# Designing a minibinder for prefoldin subunit 4

Target, prefoldin subunit 4 from Drosophilinae: MALAQQYSNISEEVMEYLFDQKIRERDLIAEKEELKLRMNKIEEHLVLLQNRDDELTCMIAAGNLYQLSTVKLVREGLLASLTASMQPYLKLHRKLLRLQRHIREDHSVLYENLIRTPST

Starting binder: MKKLKLLDENFIIVDFKKNREYLVEFFDDGIIVTVISADNPDEPERYTFETREEAAEFLEDKLSQ

Computed backbone of the complex, before any changes:
Amino acid sequence: MALAQQYSNISEEVMEYLFDQKIRERDLIAEKEELKLRMNKIEEHLVLLQNRDDELTCMIAAGNLYQLSTVKLVREGLLASLTASMQPYLKLHRKLLRLQRHIREDHSVLYENLIRTPST
Amino acid sequence: MKKLKLLDENFIIVDFKKNREYLVEFFDDGIIVTVISADNPDEPERYTFETREEAAEFLEDKLSQ
Repeated sequence: MALAQQYSNISEEVMEYLFDQKIRERDLIAEKEELKLRMNKIEEHLVLLQNRDDELTCMIAAGNLYQLSTVKLVREGLLASLTASMQPYLKLHRKLLRLQRHIREDHSVLYENLIRTPST
Repeated sequence: MKKLKLLDENFIIVDFKKNREYLVEFFDDGIIVTVISADNPDEPERYTFETREEAAEFLEDKLSQ
């Protein structure tokens, strides 16, 4: 009774651990993709402003509000935002790769244990 | 939606949400609005208006879509 329950609890803990790792992987992928999409939009906006005169008045439409600026200031803000996103993106990417490696290593260990311990 | 007031000189409106820009150019005999999407930057769409009110209504409609 106590030994069988303890063995069952260990197996359940292993399964919860693996499930949690897959959830973490899914969440990291989503976070990285969301950041990449935002970075891509910034690059697209930079293309729109690439050949415009710096002194041209630029009005930013944000919902019900209009913000007055210049092409120069908007372009500089976009470049700063893109640059500021580089380190967080690389951190997410490296974190994801490390997690994916750990998941593969954990599955290899489980597989080896399964072929050692015959199922009944 | 919102009251857009056109400026006295040429200007550009950037809509980050819709990934579009609107170049507003003033001439003696009218107003030209050039609509450019970042998805297709080589396919500008040009619209001509006789009055500031007409151009403002067009822009408000596009910005509210």

All structures and binding outcomes here are computed predictions, with no affinity measurements behind them.

## Mutant 1

The binder receives Asn10→Lys + Val14→Leu + Glu21→Leu + Ile36→Thr. On the target, Asn10 grazes Leu56 and Thr57, Val14 forms backbone hydrogen bonds with Met59 and Ala61, and Glu21 and Ile36 touch Leu48. Does this mutant bind better, worse or the same?

Prediction: Better, so it becomes the incumbent, the design that later mutants build on. Leu14 keeps the backbone bonds and adds target Leu49 and Cys58, Leu21 spans Leu48 and Arg52, Lys10 rests on Leu56, and Thr36 stays on Leu48. Fuller nonpolar coverage may explain the gain, though no substitution is isolated.

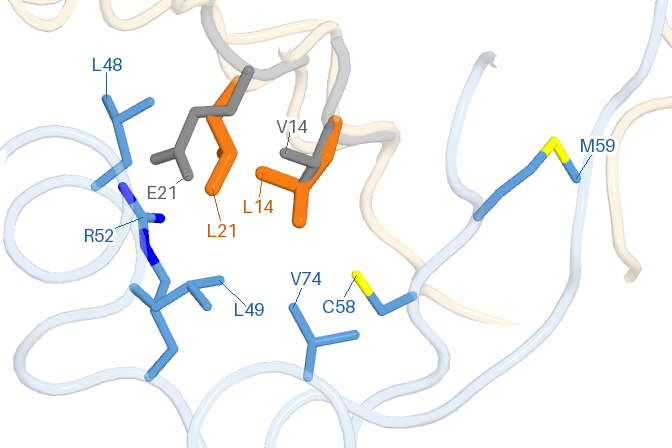
Val14→Leu and Glu21→Leu near target Leu48, Leu49, Arg52 and Cys58, with old side chains gray, new ones orange and target residues blue. Each close-up shows one of several predicted models, with close polar atoms joined by dashes; the text counts only contacts that most of the models share.

## Mutant 2

Consider Met1→Pro + Phe11→Gln + Ile12→Leu + Leu21→Met. Met1 touches target Asn64 and Tyr66, Phe11 covers Thr57 and Met59, Ile12 meets Leu56 and Cys58, and Leu21 spans Leu48 and Arg52. What happens to target engagement?

Prediction: Probably much weaker engagement. Although Leu12 adds target Arg52, Pro1 makes no lasting contact, Gln11 loses Met59 and Met21 loses Arg52. Thinner nonpolar packing is a plausible cause.

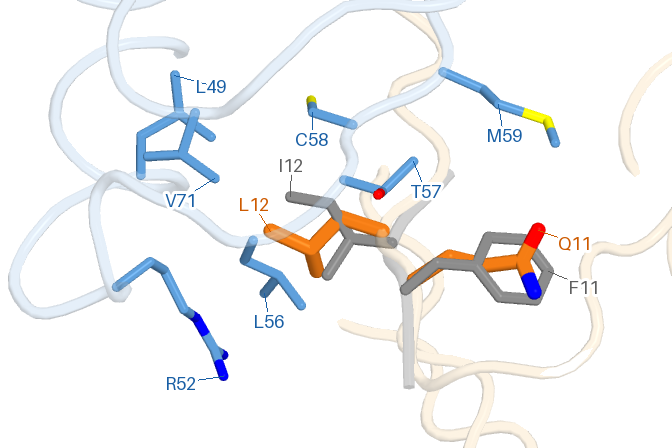
Ile12→Leu and Phe11→Gln beside target Leu56, Thr57, Cys58 and Met59.

## Mutant 3

Take Leu7→Tyr + Lys10→Ile + Leu21→Glu + Leu63→Phe. The old residues contact the target at Thr57 and Met59 (Leu7), Leu56 (Lys10), Leu48 and Arg52 (Leu21), and Tyr66 (Leu63). Would the complex be more or less stable?

Prediction: Much less stable. Ile10 and Phe63 keep their partners, but Tyr7 disengages. Glu21 forms a salt bridge with target Arg52, which apparently cannot offset the lost packing.

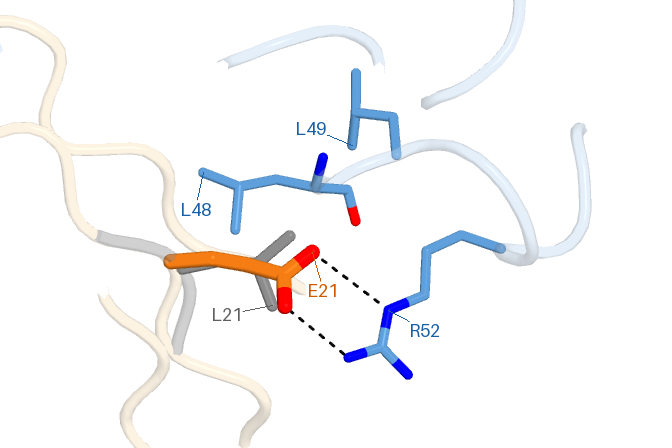
Leu21→Glu near target Leu48, Leu49 and Arg52.

## Mutant 4

In Ile12→Trp + Ile13→Phe + Leu14→Arg + Phe16→Tyr, the old residues line the binder's first strand and following loop. Ile12 touches target Leu56 and Cys58, Ile13 Met59, Leu14 Leu49 and Cys58, and Phe16 His45 and Ile60. Is complex formation favoured or disfavoured?

Prediction: Strongly disfavoured. The mutant cannot be placed reliably on the target, so its contacts are unknown. Tryptophan's bulk and arginine's charge may disrupt the strand pairing.

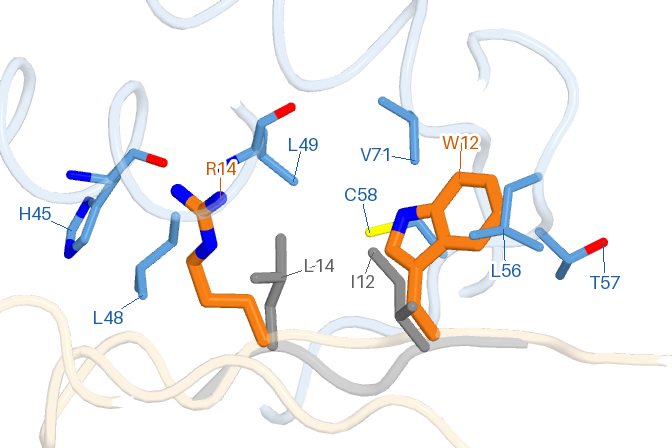
Ile12→Trp and Leu14→Arg overlaid on the incumbent's pose, near target Leu49, Leu56 and Cys58.

## Mutant 5

Next is Leu7→His + Phe11→Leu + Ile13→Leu + Leu21→Ile. Leu7, Phe11 and Ile13 all touch target Met59, while Leu21 spans Leu48 and Arg52. Is this better than, worse than or the same as the incumbent?

Prediction: Far worse, with no trustworthy binding arrangement. Reshaping three partners of target Met59 together may be too much, but there are no contacts to confirm this.

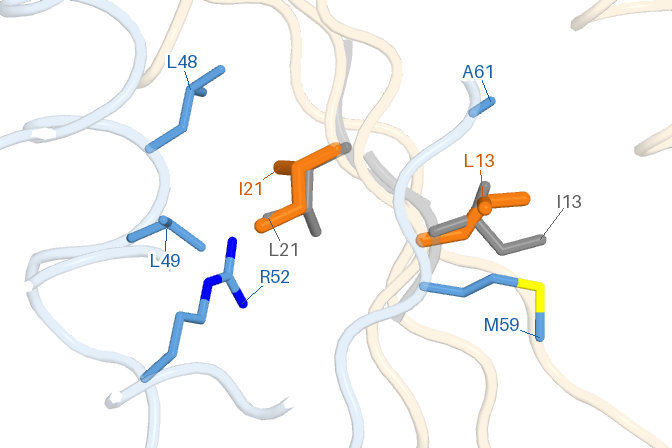
Leu21→Ile and Ile13→Leu near target Leu48, Arg52 and Met59.

## Mutant 6

Consider Met1→Leu + Leu14→Phe + Asn19→Leu + Ala38→Met. Met1 touches target Asn64 and Tyr66, Leu14 meets Leu49 and Cys58, Asn19 hydrogen-bonds to Glu44 and His45, and Ala38 touches Leu48. How does engagement respond?

Prediction: Probably no change. Phe14, Leu19 and Met38 spread further over the target helix containing His45 and Leu48. Position 19's hydrogen bonds vanish, however, and Leu1 disengages, so gains and losses may cancel.

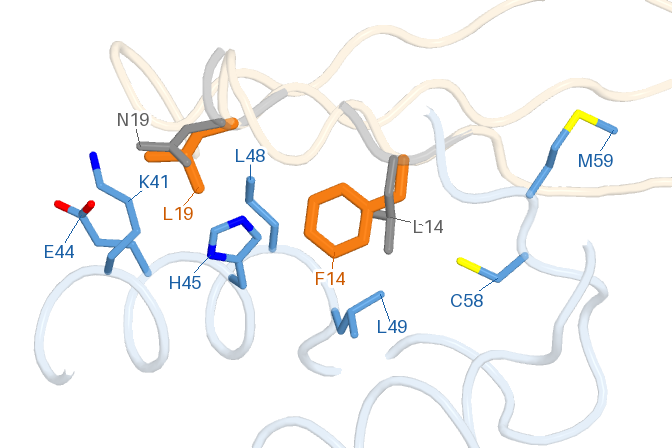
Leu14→Phe and Asn19→Leu beside target Glu44, His45, Leu48 and Leu49.

## Mutant 7

Take Ile12→Val + Ile13→Val + Arg52→Glu. Ile12 touches target Leu56 and Cys58, and Ile13 touches Met59; the binder's own Arg52, in its helix, has no regular partner. Would the complex gain or lose stability?

Prediction: Less stable. Val12 loses target Leu56, Val13 only brushes Met59, and Glu52 stays uninvolved. Shortening both neighbours may loosen the strand's packing, though the charge reversal could also matter.

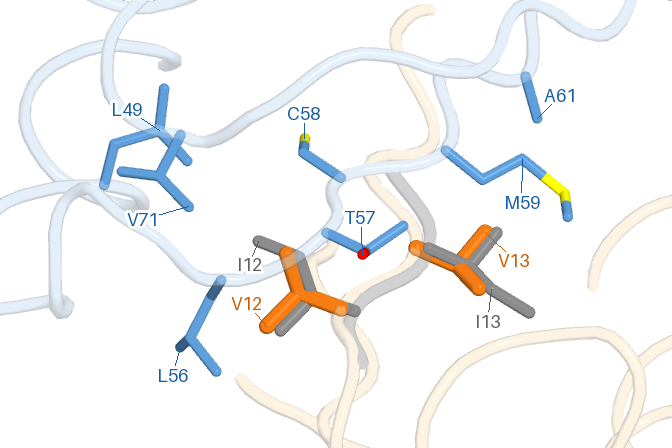
Ile12→Val and Ile13→Val along target Leu56, Cys58 and Met59.

## Mutant 8

Now try Asp8→Leu + Ile12→Val + Asn19→Ser + Leu23→Asp. Asp8 is off the interface, Ile12 meets target Leu56 and Cys58, Asn19 bonds to Glu44 and His45, and Leu23 skims Arg52 and Leu56. Is complex formation favoured or disfavoured?

Prediction: Neither. Ser19 adds a hydrogen bond to target Lys41, and Asp23 pairs with Arg52. Leu8 stays clear, while Val12 loses target Leu56 and binder Leu4 and Leu7 slip away, perhaps cancelling the polar gains.

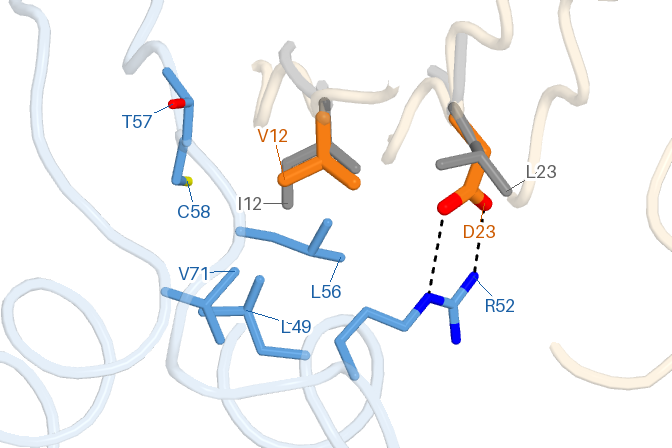
Ile12→Val and Leu23→Asp near target Arg52, Leu56 and Cys58.

## Mutant 9

Consider Phe11→Leu + Phe16→Ile + Leu21→Ile + Leu63→Lys. Phe11 covers target Thr57 and Met59, Phe16 His45 and Ile60, Leu21 Leu48 and Arg52, and Leu63 Tyr66. Is binding better, worse or the same?

Prediction: Far worse. Leu11 and Ile16 keep their partners, and Lys63 hydrogen-bonds to target Gly63 and Tyr66. Ile21 loses target Arg52, perhaps because it branches nearer the backbone than leucine does, and binder Leu4 and Leu7 detach. Either loss could contribute.

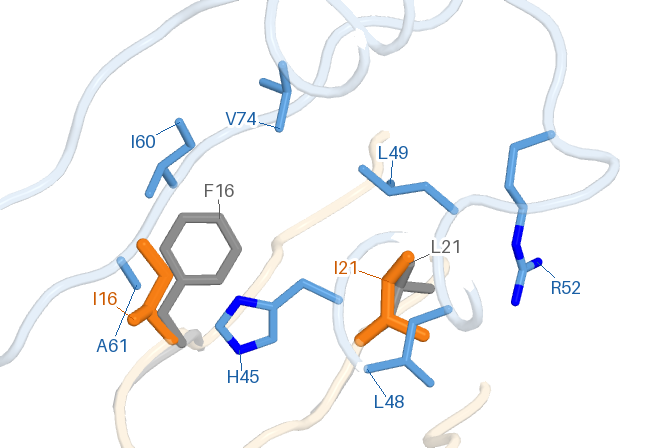
Phe16→Ile and Leu21→Ile near target His45, Leu48, Arg52 and Ile60.

## Mutant 10

Take Leu14→Ile + Phe16→Leu + Ala38→Ile. Leu14 meets target Leu49 and Cys58, Phe16 meets His45 and Ile60, and Ala38 touches Leu48. What follows for engagement?

Prediction: Probably no change. Ile14 adds target Ile60, Leu16 gains a backbone bond with Ala61, and Ile38 adds Glu44 and Val47. Binder Leu7 and Phe11 lose target Met59, possibly evening the balance.

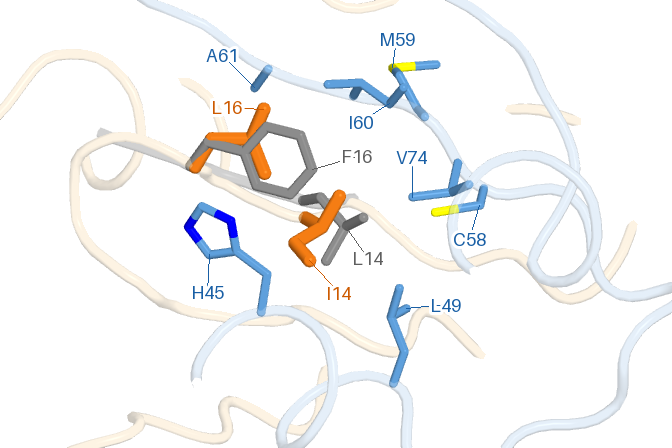
Leu14→Ile and Phe16→Leu beside target His45, Leu49, Cys58 and Ile60.

## Mutant 11

In Phe16→Leu + Arg20→Ser + Asp29→Leu, Phe16 lies against target His45 and Ile60, Arg20 grazes Leu48, and Asp29 is away from the interface. Would the complex be more or less stable?

Prediction: About equally stable. Leu16 keeps both partners, trading a backbone bond to target His45 for one to Ala61, while Ser20 and Leu29 remain peripheral. Position 16 seems not to need an aromatic ring.

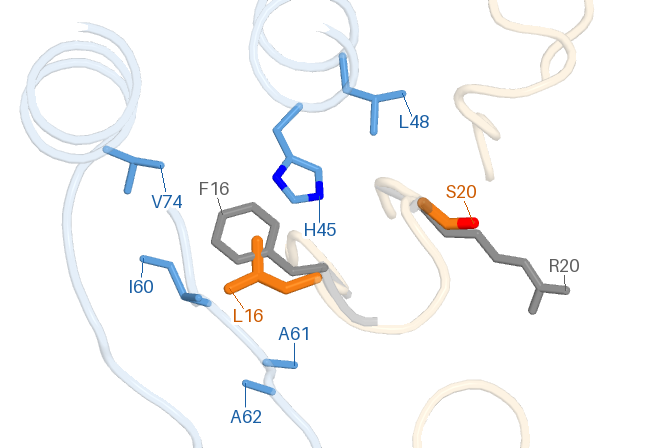
Phe16→Leu and Arg20→Ser near target His45, Leu48, Ile60 and Ala61.

## Mutant 12

Next is Leu7→Pro + Lys10→Arg + Phe16→Met. Leu7 touches target Thr57 and Met59, Lys10 Leu56, and Phe16 His45 and Ile60. Is complex formation favoured or disfavoured?

Prediction: Neither. Arg10 adds a salt bridge to target Asp53, Pro7 retains only Met59, and Met16 fills phenylalanine's site. An exposed salt bridge may be worth little, since water competes for both charges.

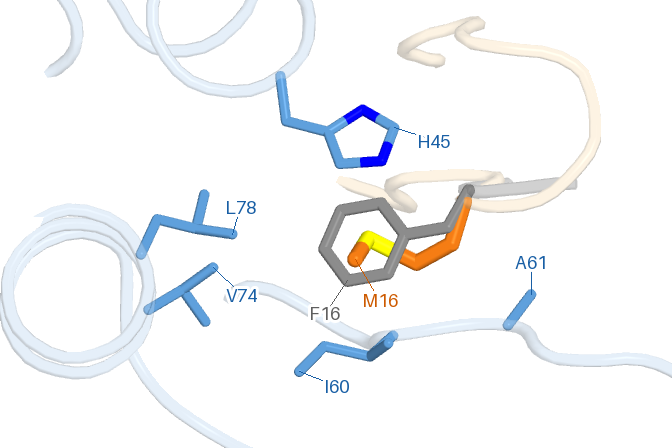
Phe16→Met beside target His45, Ile60 and Ala61.

## Mutant 13

Consider Leu21→Met + Leu23→Ile + Ala38→Leu + Pro41→Glu. Leu21 spans target Leu48 and Arg52, Leu23 skims Arg52 and Leu56, Ala38 touches Leu48, and Pro41 touches Val47. How does this compare with the incumbent?

Prediction: Far worse. Met21 loses target Arg52, Ile23 stays marginal and Glu41 disengages. Leu38 reaches target Glu44 and His45, while binder Asn19 loses its hydrogen bonds to both, suggesting that Leu38 may crowd this polar site.

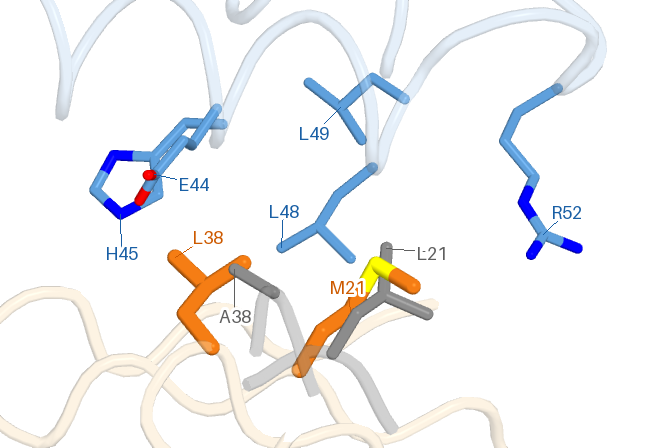
Ala38→Leu and Leu21→Met along target Glu44, His45, Leu48 and Arg52.

## Mutant 14

Take Ile12→Val + Phe16→Leu + Asn19→Ser. Ile12 touches target Leu56 and Cys58, Phe16 meets His45 and Ile60, and Asn19 hydrogen-bonds to Glu44 and His45. What is the consequence for engagement?

Prediction: Probably stronger engagement, and this mutant becomes the incumbent. Val12 keeps its contacts, Leu16 adds a backbone bond with target Ala61, and Ser19 and the backbone of binder Lys17 both bond to target Lys41. The smaller side chains may let the backbone settle closer. Each appeared earlier without a gain, so the combination seems to matter.

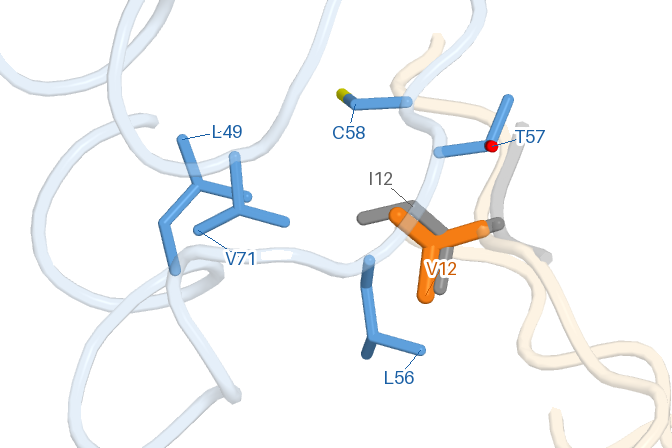
Ile12→Val beside target Leu56, Thr57 and Cys58.

## Mutant 15

Now try Ile13→Val + Lys18→Asn + Arg20→Ser. Ile13 rests on target Met59, Lys18 has no regular partner, and Arg20 grazes Leu48. Would the complex gain or lose stability?

Prediction: About equally stable. Val13 only brushes target Met59 and Ala61, and Asn18 and Ser20 remain peripheral. Losing a little packing here appears tolerable.

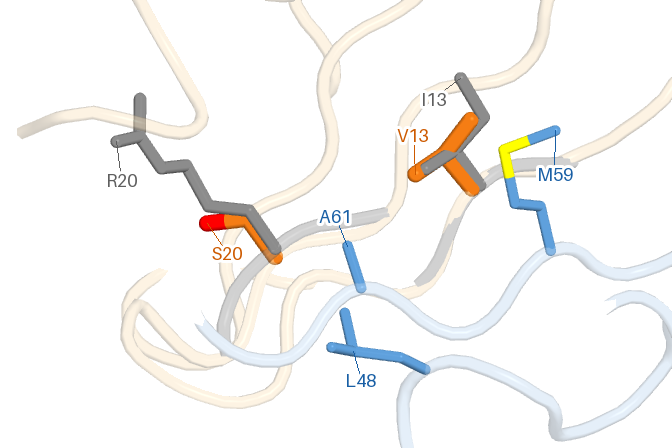
Ile13→Val and Arg20→Ser near target Leu48, Met59 and Ala61.

## Mutant 16

In Phe26→Ile + Asn40→Ala + Leu63→Arg, only Leu63, in the binder's helix, has a steady partner, target Tyr66. Is complex formation favoured or disfavoured?

Prediction: Neither. Ile26 and Ala40 stay off the interface. Arg63 swaps packing for hydrogen bonds to target Tyr66 and the Gly63 backbone, apparently an even exchange.

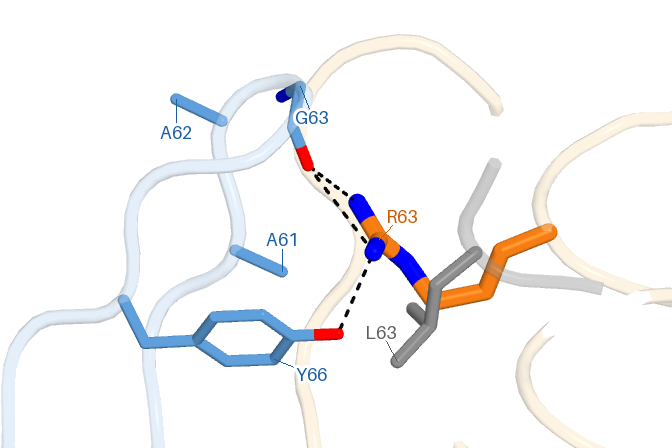
Leu63→Arg near target Gly63 and Tyr66.

## Mutant 17

Consider Val12→Ala + Leu14→Ser + Leu16→Phe + Leu21→Met. Val12 touches target Leu56 and Cys58, Leu14 now meets His45, Leu16 meets His45 and Ile60, and Leu21 spans Leu48 and Arg52. Is binding better, worse or the same?

Prediction: Far worse. Ala12 and Met21 keep their partners and Ser14 hydrogen-bonds to target His45, but Phe16 shifts off Ile60 and loses its backbone bonds to His45 and Ala61. Alanine and serine probably bury too little nonpolar surface.

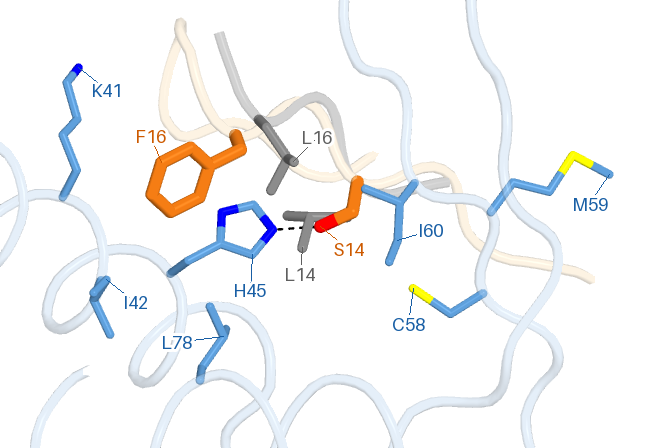
Leu14→Ser and Leu16→Phe near target His45, Cys58, Ile60 and Leu78.

## Mutant 18

Take Lys10→Met + Ile13→Val + Ser19→Lys + Ala38→Ile. Lys10 touches target Leu56, Ile13 touches Met59, Ser19 bonds to Lys41, Glu44 and His45, and Ala38 meets Glu44 and Leu48. How does engagement respond?

Prediction: Probably weaker engagement. Met10 and Val13 keep their partners, and Ile38 adds target Val47. Lys19 replaces serine's hydrogen bonds with a salt bridge to target Glu44, and binder Lys17 loses its bond to target Lys41. The broken network is a plausible cause.

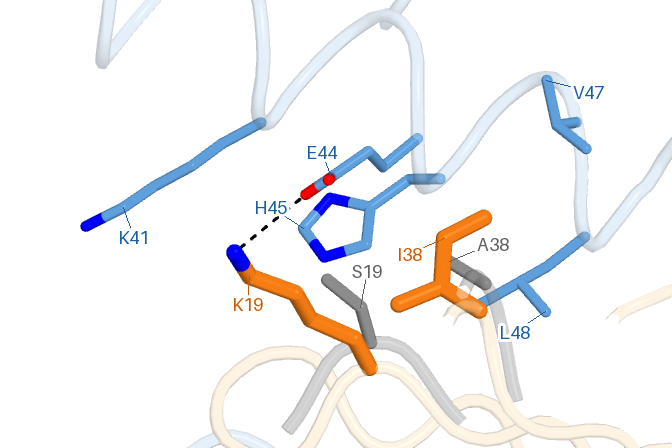
Ser19→Lys and Ala38→Ile along target Lys41, Glu44, His45 and Val47.

## Mutant 19

Consider Lys10→Tyr + Leu16→Trp + Leu23→Glu + Ser37→Tyr. Lys10 touches target Leu56, Leu16 meets His45 and Ile60, Leu23 skims Arg52, and Ser37 skims Leu48. Would the complex be more or less stable?

Prediction: Less stable. Tyr10 and Tyr37 change little, and Glu23 forms a salt bridge with target Arg52. Trp16 leaves target Ile60 for Ala62 and Leu78, suggesting that it is too large for leucine's site.

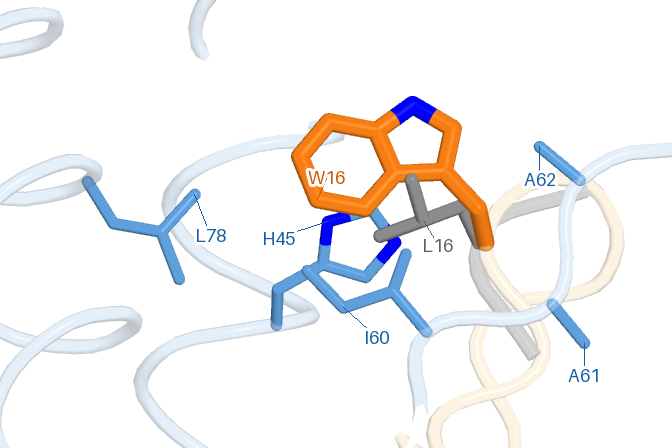
Leu16→Trp near target His45, Ile60, Ala62 and Leu78.

## The resulting design

Mutant 14 is the best overall and is predicted to bind far better than the starting binder, with a confidently modelled interface. It carries Asn10→Lys + Ile12→Val + Val14→Leu + Phe16→Leu + Asn19→Ser + Glu21→Leu + Ile36→Thr.

Final binder: MKKLKLLDEKFVILDLKKSRLYLVEFFDDGIIVTVTSADNPDEPERYTFETREEAAEFLEDKLSQ

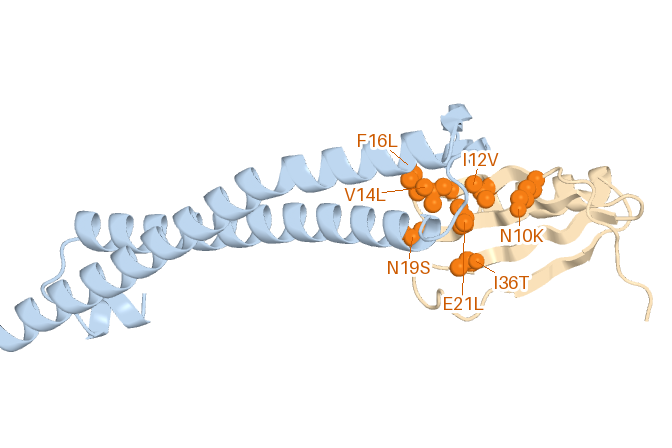
The whole final complex, with the target pale blue, the binder pale orange and side chains that differ from the start as orange spheres.

## What this target wants

The predictions favour a binder strand whose backbone, at positions 12, 14 and 16, pairs with target Thr57, Met59 and Ala61. Medium-sized nonpolar side chains suit it: valine or isoleucine at 12, and leucine at 14 and 16, with some latitude at both. Phe11 and Ile13 cover target Thr57 and Met59.

Along the target helix, they favour Leu21 across Leu48 and Arg52, and a small hydrogen-bonding residue such as Ser19 facing Lys41, Glu44 and His45. Every mutant replacing Leu21 is predicted to be far worse, though each also carries other substitutions.

The predictions argue against tryptophan at binder positions 12 or 16, arginine or serine at 14, and lysine at 19, all judged only in combination. No mutant that adds a salt bridge is predicted to improve binding, so preserving strand pairing and close nonpolar packing looks the better course.